The target is the flagellar basal body rod protein FlgB from Bacillota.

Target sequence: MLRGIYNNVDFYKKALDGTWERHKAITNNIANENTPNYKRKVVTFEDQLKQSVQNSRINLMKTHEKHIGSGTSHFAPRVMEDKSTSYRLDGNNVNSDTESANLAINNIMYDTLIKQVIGEFDKIKNVIAEGSK

Starting nanobody, numbered sequentially along the chain: QVQLQESGGGLVQAGGSLRLSCAASGNIYDGDVLGWYRQAPGKEREFVAGIFGGFPTSADSVKGRFTISRDNAKNTVYLQMNSLKPEDTAVYYCAALRLSSIADYWGQGTQVTVSS

Every structure and binding effect described here is predicted by computation, not measured.

Computed for Phe52His, Gly54Thr, Phe55Asn and Thr57Tyr, all in the binder's CDR2: much weaker binding than the starting design. No reliable complex emerges. In the start, Phe52 lies against target Leu16, Asp17 and Tyr110, while Phe55 covers target Thr19, Trp20, His23, Asn107 and Tyr110. Making both more polar plausibly costs hydrophobic contact, though Thr57's hydrogen bond to target Asp111 may also matter. The start remains the current lead.

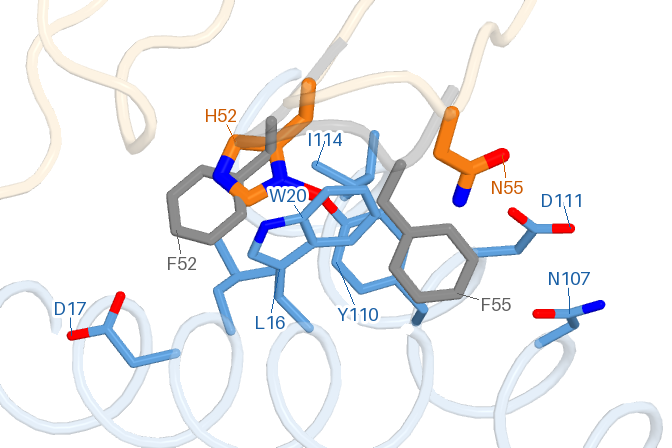
Phe55Asn and Phe52His near target Leu16, Trp20 and Tyr110, with old side chains gray, new ones orange and target residues blue. Throughout, dashed lines are the polar contacts of just the one model drawn; the discussion ignores those that don't recur across predictions.

Taken together, Phe55Ala and Ser58Gly in CDR2 with Ser100Gly and Ile102Ser in CDR3 are predicted to disfavor binding strongly. The placement becomes uncertain. Both serines only graze the target, but Ala55 gives up a well-packed ring, and Ser102 puts a small polar group where isoleucine meets target Tyr6, Val9 and Phe121. Either loss could be responsible.

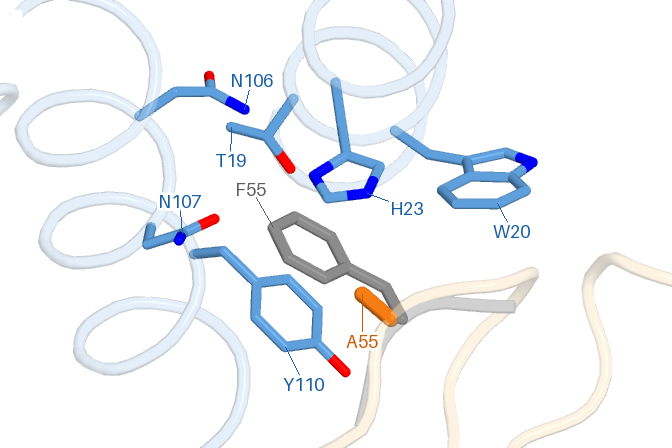
Phe55Ala, overlaid on the earlier pose, near target Trp20, His23 and Tyr110.

Versus the current lead, a variant with Ile51Phe, Gly54Leu, Ala103Gly and Asp104Gly is predicted to bind far worse. It has no dependable pose. Of the replaced residues, only CDR3's Asp104 makes substantial contact, touching target Phe121 and forming a salt bridge with target Lys125. Glycine can make no such bridge, and adjacent glycines may also loosen the loop.

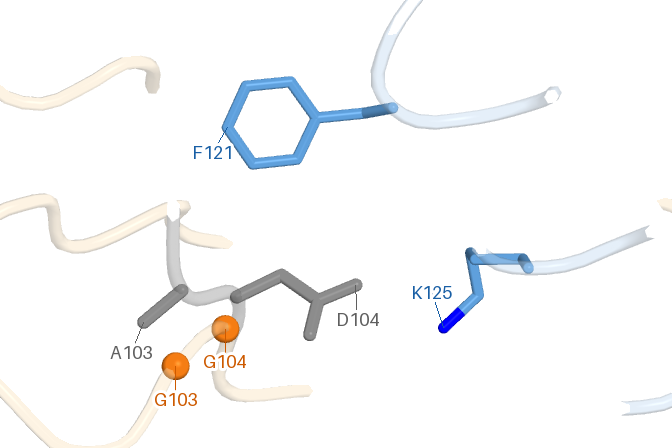
Asp104Gly and Ala103Gly, overlaid on the earlier pose, near target Phe121 and Lys125.

The edits Gly53Ala, Phe55Tyr, Leu97Ile and Leu99Met compromise predicted affinity. Though chemically mild, they leave the docking unresolved. In the lead's CDR3, Leu97 rests on target Phe121, and Leu99 fits among target Val9, Lys13, Val117 and Phe121. These sites, or that of Phe55, may be sensitive to exact shape.

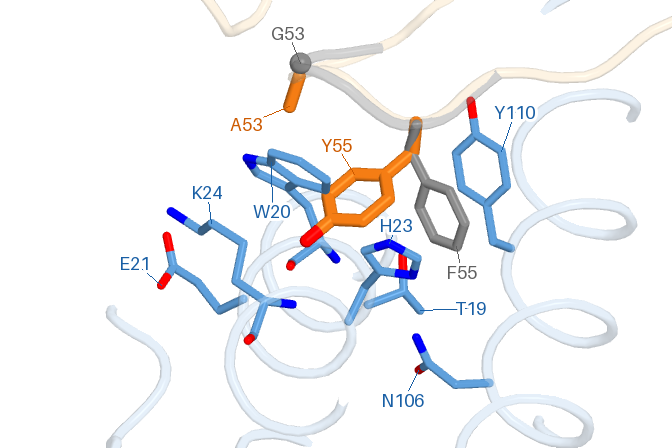
Phe55Tyr and Gly53Ala, overlaid on the earlier pose, near target Thr19, Trp20 and His23.

Computed for Val33Pro, Phe52Leu, Pro56Trp and Leu99Phe: much weaker binding. The model finds no trustworthy arrangement. Val33, in CDR1, normally touches target Ile114. Moving a proline in there and out of the lightly contacting position 56 could reshape both loops, and a rigid ring may not fit where Leu99 does.

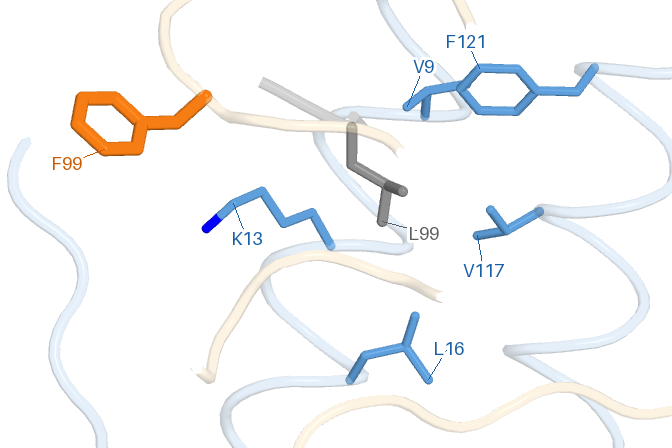
Leu99Phe, overlaid on the earlier pose, near target Val9, Lys13, Val117 and Phe121.

As a pair, Gly54Pro and Ser58Tyr appear in the model to favor binding. Gly54 only brushes target Trp20, whereas Pro54 lies against both Trp20 and His23, and binder Asp30 now reaches Trp20 too. Tyr58, like the serine, hardly meets target Lys115. Added nonpolar contact at 54 is the likelier cause, although the edits are not tested separately. The gain comes despite the loss of Phe55's contact with target Asn107 and Asp104's bridge to target Lys125. This variant becomes the current lead.

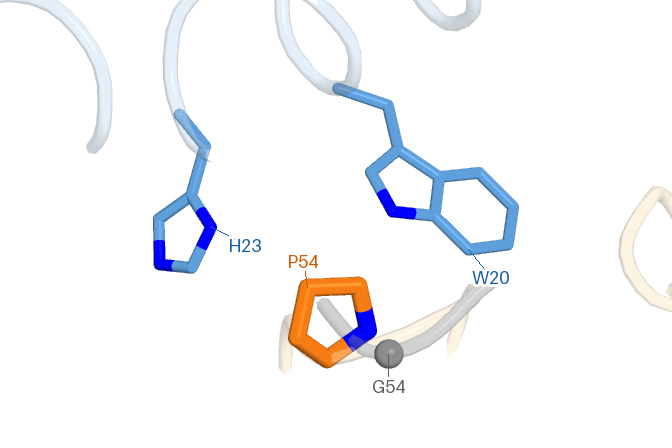
Gly54Pro beside target Trp20 and His23.

Against the new lead, Gly53Asp, Leu99Arg, Ile102Val and Ala103Ile give a variant predicted to bind far worse. No convincing pose is found. Arg99 would bring a positive charge to leucine's site by target Val117 and Phe121, next to the like-charged target Lys13. That is a plausible cause, but the other edits cannot be judged apart from it.

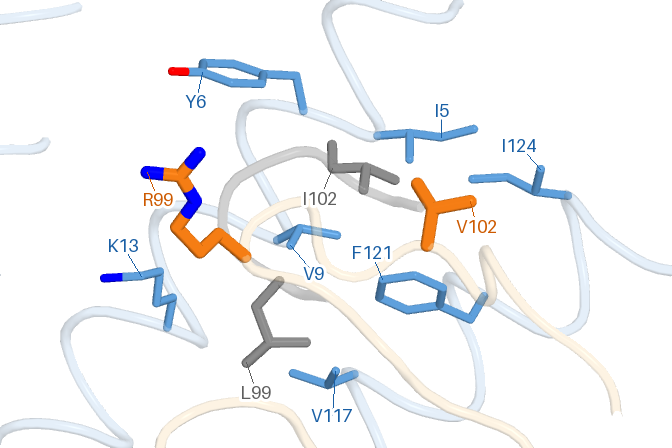
Leu99Arg and Ile102Val, overlaid on the earlier pose, near target Val9, Lys13, Val117 and Phe121.

The combination of Phe52Tyr, Pro54Ile, Pro56Gly and Ser100Glu lowers predicted affinity. Tyr52 keeps target Leu16 and Tyr110, trades Trp20 for Ile114, and hydrogen-bonds to Asp17 and, through backbone, to Tyr110. Glu100 turns a glancing contact with target Lys13 into a salt bridge, while Gly56 remains peripheral. However, the binder shifts: Ile54 holds target Trp20 but not His23, Asp30 leaves Trp20, and Phe55 loses its backbone hydrogen bond to target Tyr110. These losses may outweigh the new polar contacts, so the lead stands.

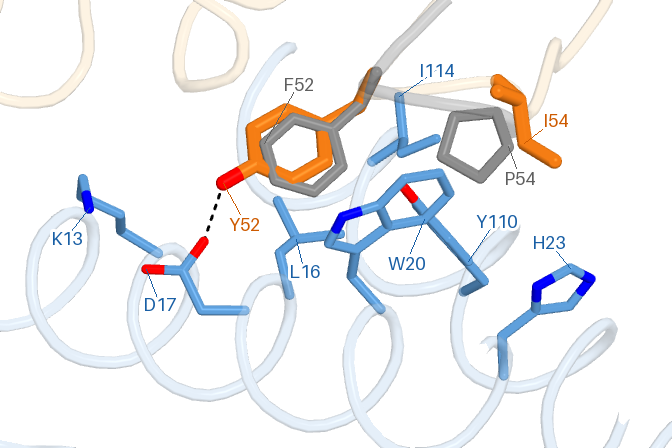
Phe52Tyr and Pro54Ile near target Leu16, Asp17, Trp20, His23 and Tyr110.

Computed for Pro54Leu with Ile102Ser: much weaker binding. The complex is no longer well defined. The edits replace Pro54, on target Trp20 and His23, and Ile102, on target Tyr6, Val9 and Phe121. Serine seems poorly suited to that hydrophobic patch, but both edits have already appeared in losing variants, so the blame stays shared.

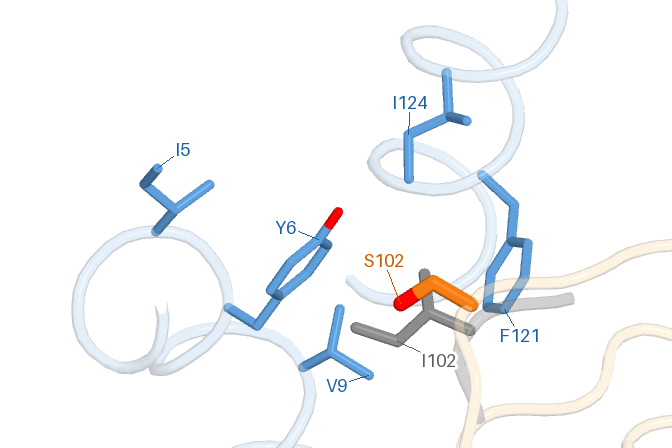
Ile102Ser near target Tyr6, Val9, Phe121 and Ile124.

Taken together, Phe55Tyr, Thr57Asn, Leu97Trp and Ser100Asp are predicted to disfavor binding heavily. The variant cannot be placed reliably. Thr57 offers a hydroxyl to target Asp111 and nonpolar surface to target Ile114, a mix asparagine may not reproduce. Trp97 could also crowd target Phe121, and Tyr55 again alters the ring beside target Trp20.

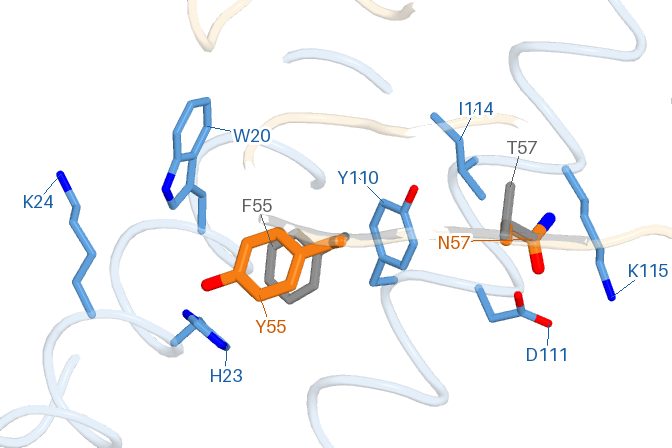
Phe55Tyr and Thr57Asn, overlaid on the earlier pose, near target Trp20, His23, Asp111 and Ile114.

Versus the current lead, the Phe52Leu and Leu97Pro variant is expected to bind far worse. Its pose is unsettled. Leucine offers less surface than Phe52 to target Leu16, Trp20 and Tyr110, with no polar group in exchange. Proline may both weaken the contact with target Phe121 and distort the base of CDR3.

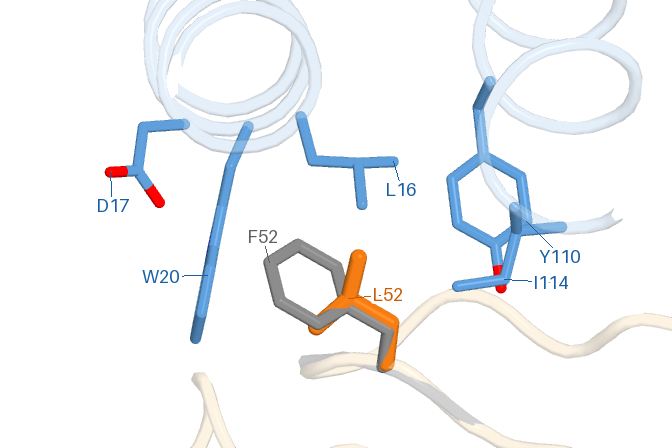
Phe52Leu, overlaid on the earlier pose, near target Leu16, Trp20 and Tyr110.

The edits Phe52Arg, Pro54Ile, Ser100Asp and Asp104Glu boost predicted affinity. Arg52 gives up the ring's packing on target Trp20 and Tyr110 but keeps Leu16 and forms a salt bridge with Asp17, despite the nearby positive Lys13. Asp100 pairs with that same lysine, perhaps easing the repulsion. The longer Glu104 regains target Phe121 and the bridge to Lys125, while Ile54 holds target Trp20 without His23. Thr57 gains contact with target Lys115 but loses its hydrogen bond to Asp111, and Phe55 loses its backbone bond to target Tyr110. Better charge matching probably explains the gain, though no edit is isolated. All four enter the current lead.

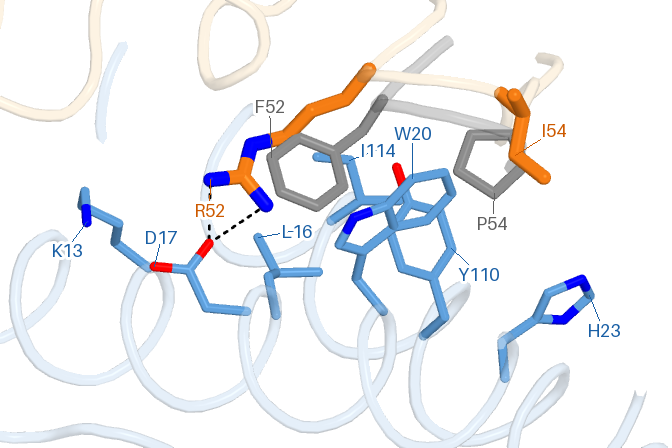
Phe52Arg and Pro54Ile near target Lys13, Leu16, Asp17 and Trp20.

Computed for Arg52Tyr, Pro56Gly, Leu97Tyr and Glu104Asp: much weaker binding. No firm pose results. Tyr52 cannot keep the salt bridge to target Asp17, and the shorter Asp104 may fall short of target Lys125, as in the previous lead. Tyr97 adds bulk at target Phe121, while Pro56, with no consistent target contact, could matter through loop shape.

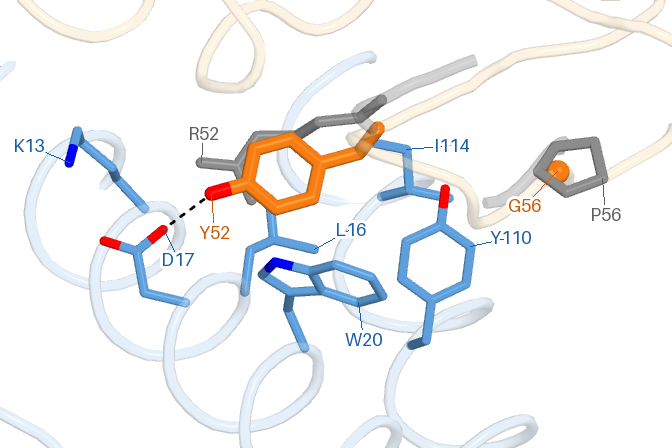
Arg52Tyr and Pro56Gly near target Leu16, Asp17 and Tyr110.

As a group, Val33Gly, Arg52Glu, Ile54Leu and Arg98Tyr are predicted to disfavor binding strongly. The docking is indeterminate. Val33 and CDR3's Arg98 make only marginal contact in the lead, and Leu54 alters the shape presented to target Trp20. The clearest suspect is Glu52, which would turn attraction to target Asp17 into repulsion.

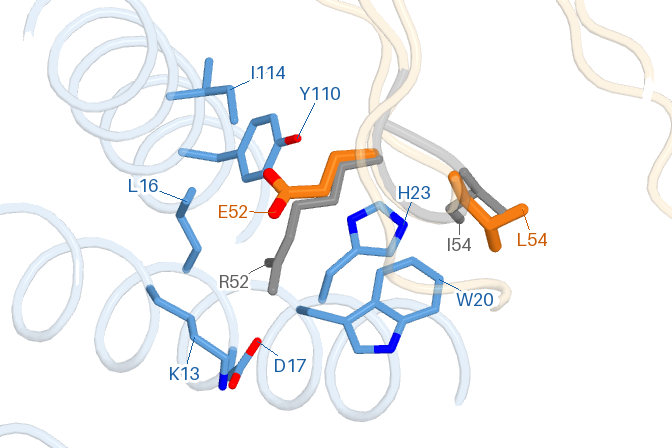
Arg52Glu and Ile54Leu, overlaid on the earlier pose, near target Lys13, Asp17 and Trp20.

Compared with the current lead, a variant carrying Arg52Lys, Thr57Val, Tyr58Trp and Leu97Asp is predicted to bind far worse. It settles into no credible pose. Lys52 keeps the charge that faces target Asp17, and Val57 keeps threonine's shape by target Ile114 and Lys115. Asp97 is the harshest change, putting a carboxylate where leucine covers target Phe121, so the result says little about the milder edits.

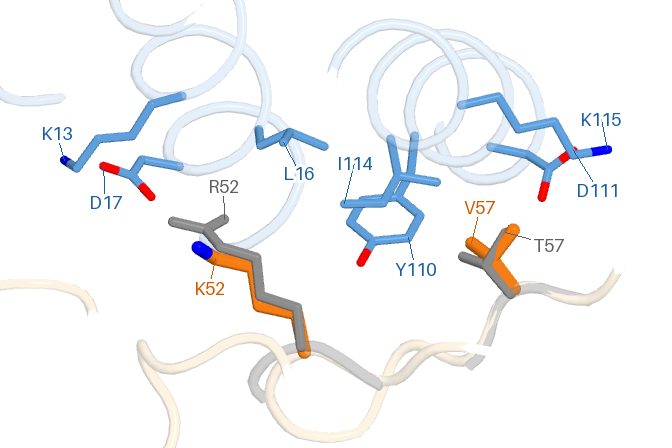
Arg52Lys and Thr57Val, overlaid on the earlier pose, near target Asp17, Ile114 and Lys115.

The edits Val33Ile, Gly53Arg, Tyr58Pro and Ile102Val raise predicted affinity. Ile33 makes full contact with target Ile114, which valine only skims in the lead. Where glycine has no steady partner, Arg53 forms a salt bridge with target Asp17 and lies against Trp20, and neighboring Ile54 now reaches target His23. Pro58 drops a faint contact with target Lys115, while Val102 keeps isoleucine's contacts with target Tyr6, Val9, Phe121 and Ile124. The added contacts at 33 and 53 are the likeliest contributors. This variant becomes the current lead.

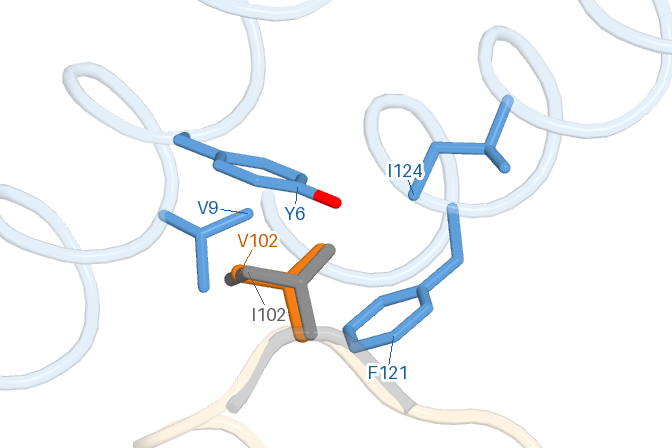
Ile102Val among target Tyr6, Val9, Phe121 and Ile124.

Computed for Asp30Glu with Ala103Ser: essentially unaltered binding. Position 30, in CDR1, has no lasting target contact with either acid, and position 103 only brushes target Phe121 before and after. Such peripheral sites seem to tolerate small changes. Neither edit is kept.

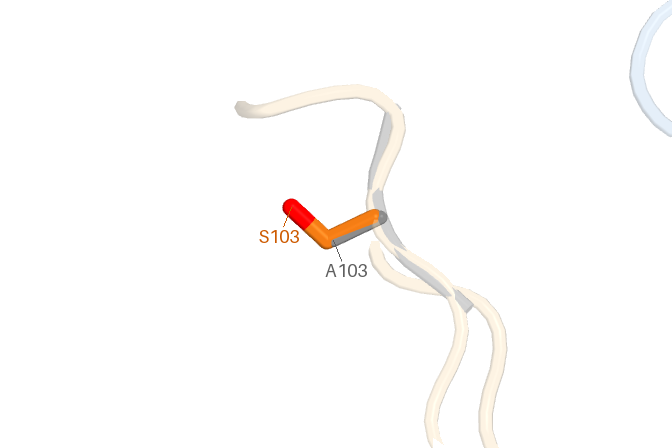
Ala103Ser, with no target residue close enough to be drawn.

Taken together, Arg53Thr, Leu97Ile, Asp100Tyr and Val102Asn are predicted to disfavor binding sharply. No reliable complex remains. Thr53 and Tyr100 cannot keep the salt bridges to target Asp17 and Lys13, Ile97 changes the fit against target Phe121, and Asn102 brings an amide to the hydrophobic patch around target Val9 and Ile124. Any of these could contribute.

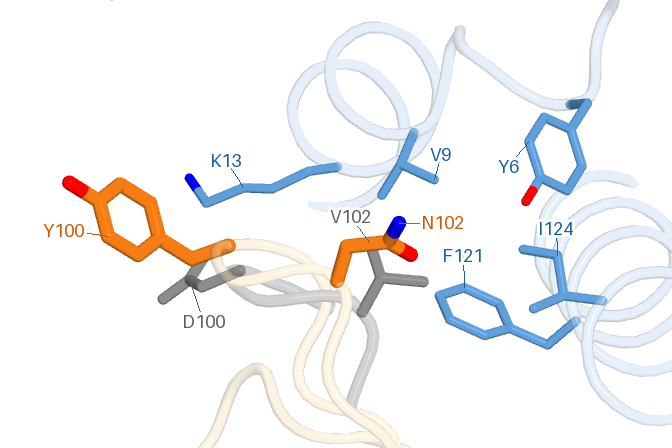
Val102Asn and Asp100Tyr near target Tyr6, Val9, Lys13 and Phe121.

The best design overall therefore carries Val33Ile, Phe52Arg, Gly53Arg, Gly54Ile, Ser58Pro, Ser100Asp, Ile102Val and Asp104Glu. It is predicted to bind far better than the start, with moderate confidence in the modelled interface.

Final sequence: QVQLQESGGGLVQAGGSLRLSCAASGNIYDGDILGWYRQAPGKEREFVAGIRRIFPTPADSVKGRFTISRDNAKNTVYLQMNSLKPEDTAVYYCAALRLDSVAEYWGQGTQVTVSS

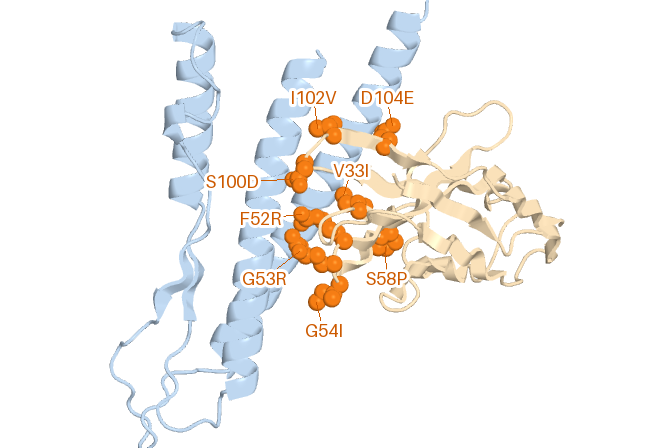
The whole final complex, with the target pale blue, the binder pale orange and side chains that differ from the start as orange spheres.

On this helical face of FlgB, the predictions favor hydrophobic packing combined with matched charges. In CDR2, they favor Phe55 against target Trp20, His23 and Tyr110, with isoleucine or proline at 54 beside it. In CDR3, they favor Leu97, Leu99 and valine or isoleucine at 102, together covering target Phe121 and nearby Tyr6, Val9, Val117 and Ile124. Between these patches, binder Ile33 and Thr57 meet target Ile114, and framework Phe47 meets target Ile118.

The favored charges are arginines at binder 52 and 53 for target Asp17, aspartate at 100 for target Lys13, and glutamate at 104 for target Lys125. The unedited framework adds Asp60, paired with target Lys115, and Trp106, resting on target Lys125.

The predictions argue against polar or charged side chains at binder 97, 99 and 102, an acid at 52 or 53, and leucine at 54. Every variant that replaces Phe55, Thr57, Leu97 or Leu99 fares worse, even with a close chemical relative. Because edits always come in groups, these preferences are inferences from combinations rather than established effects of single residues.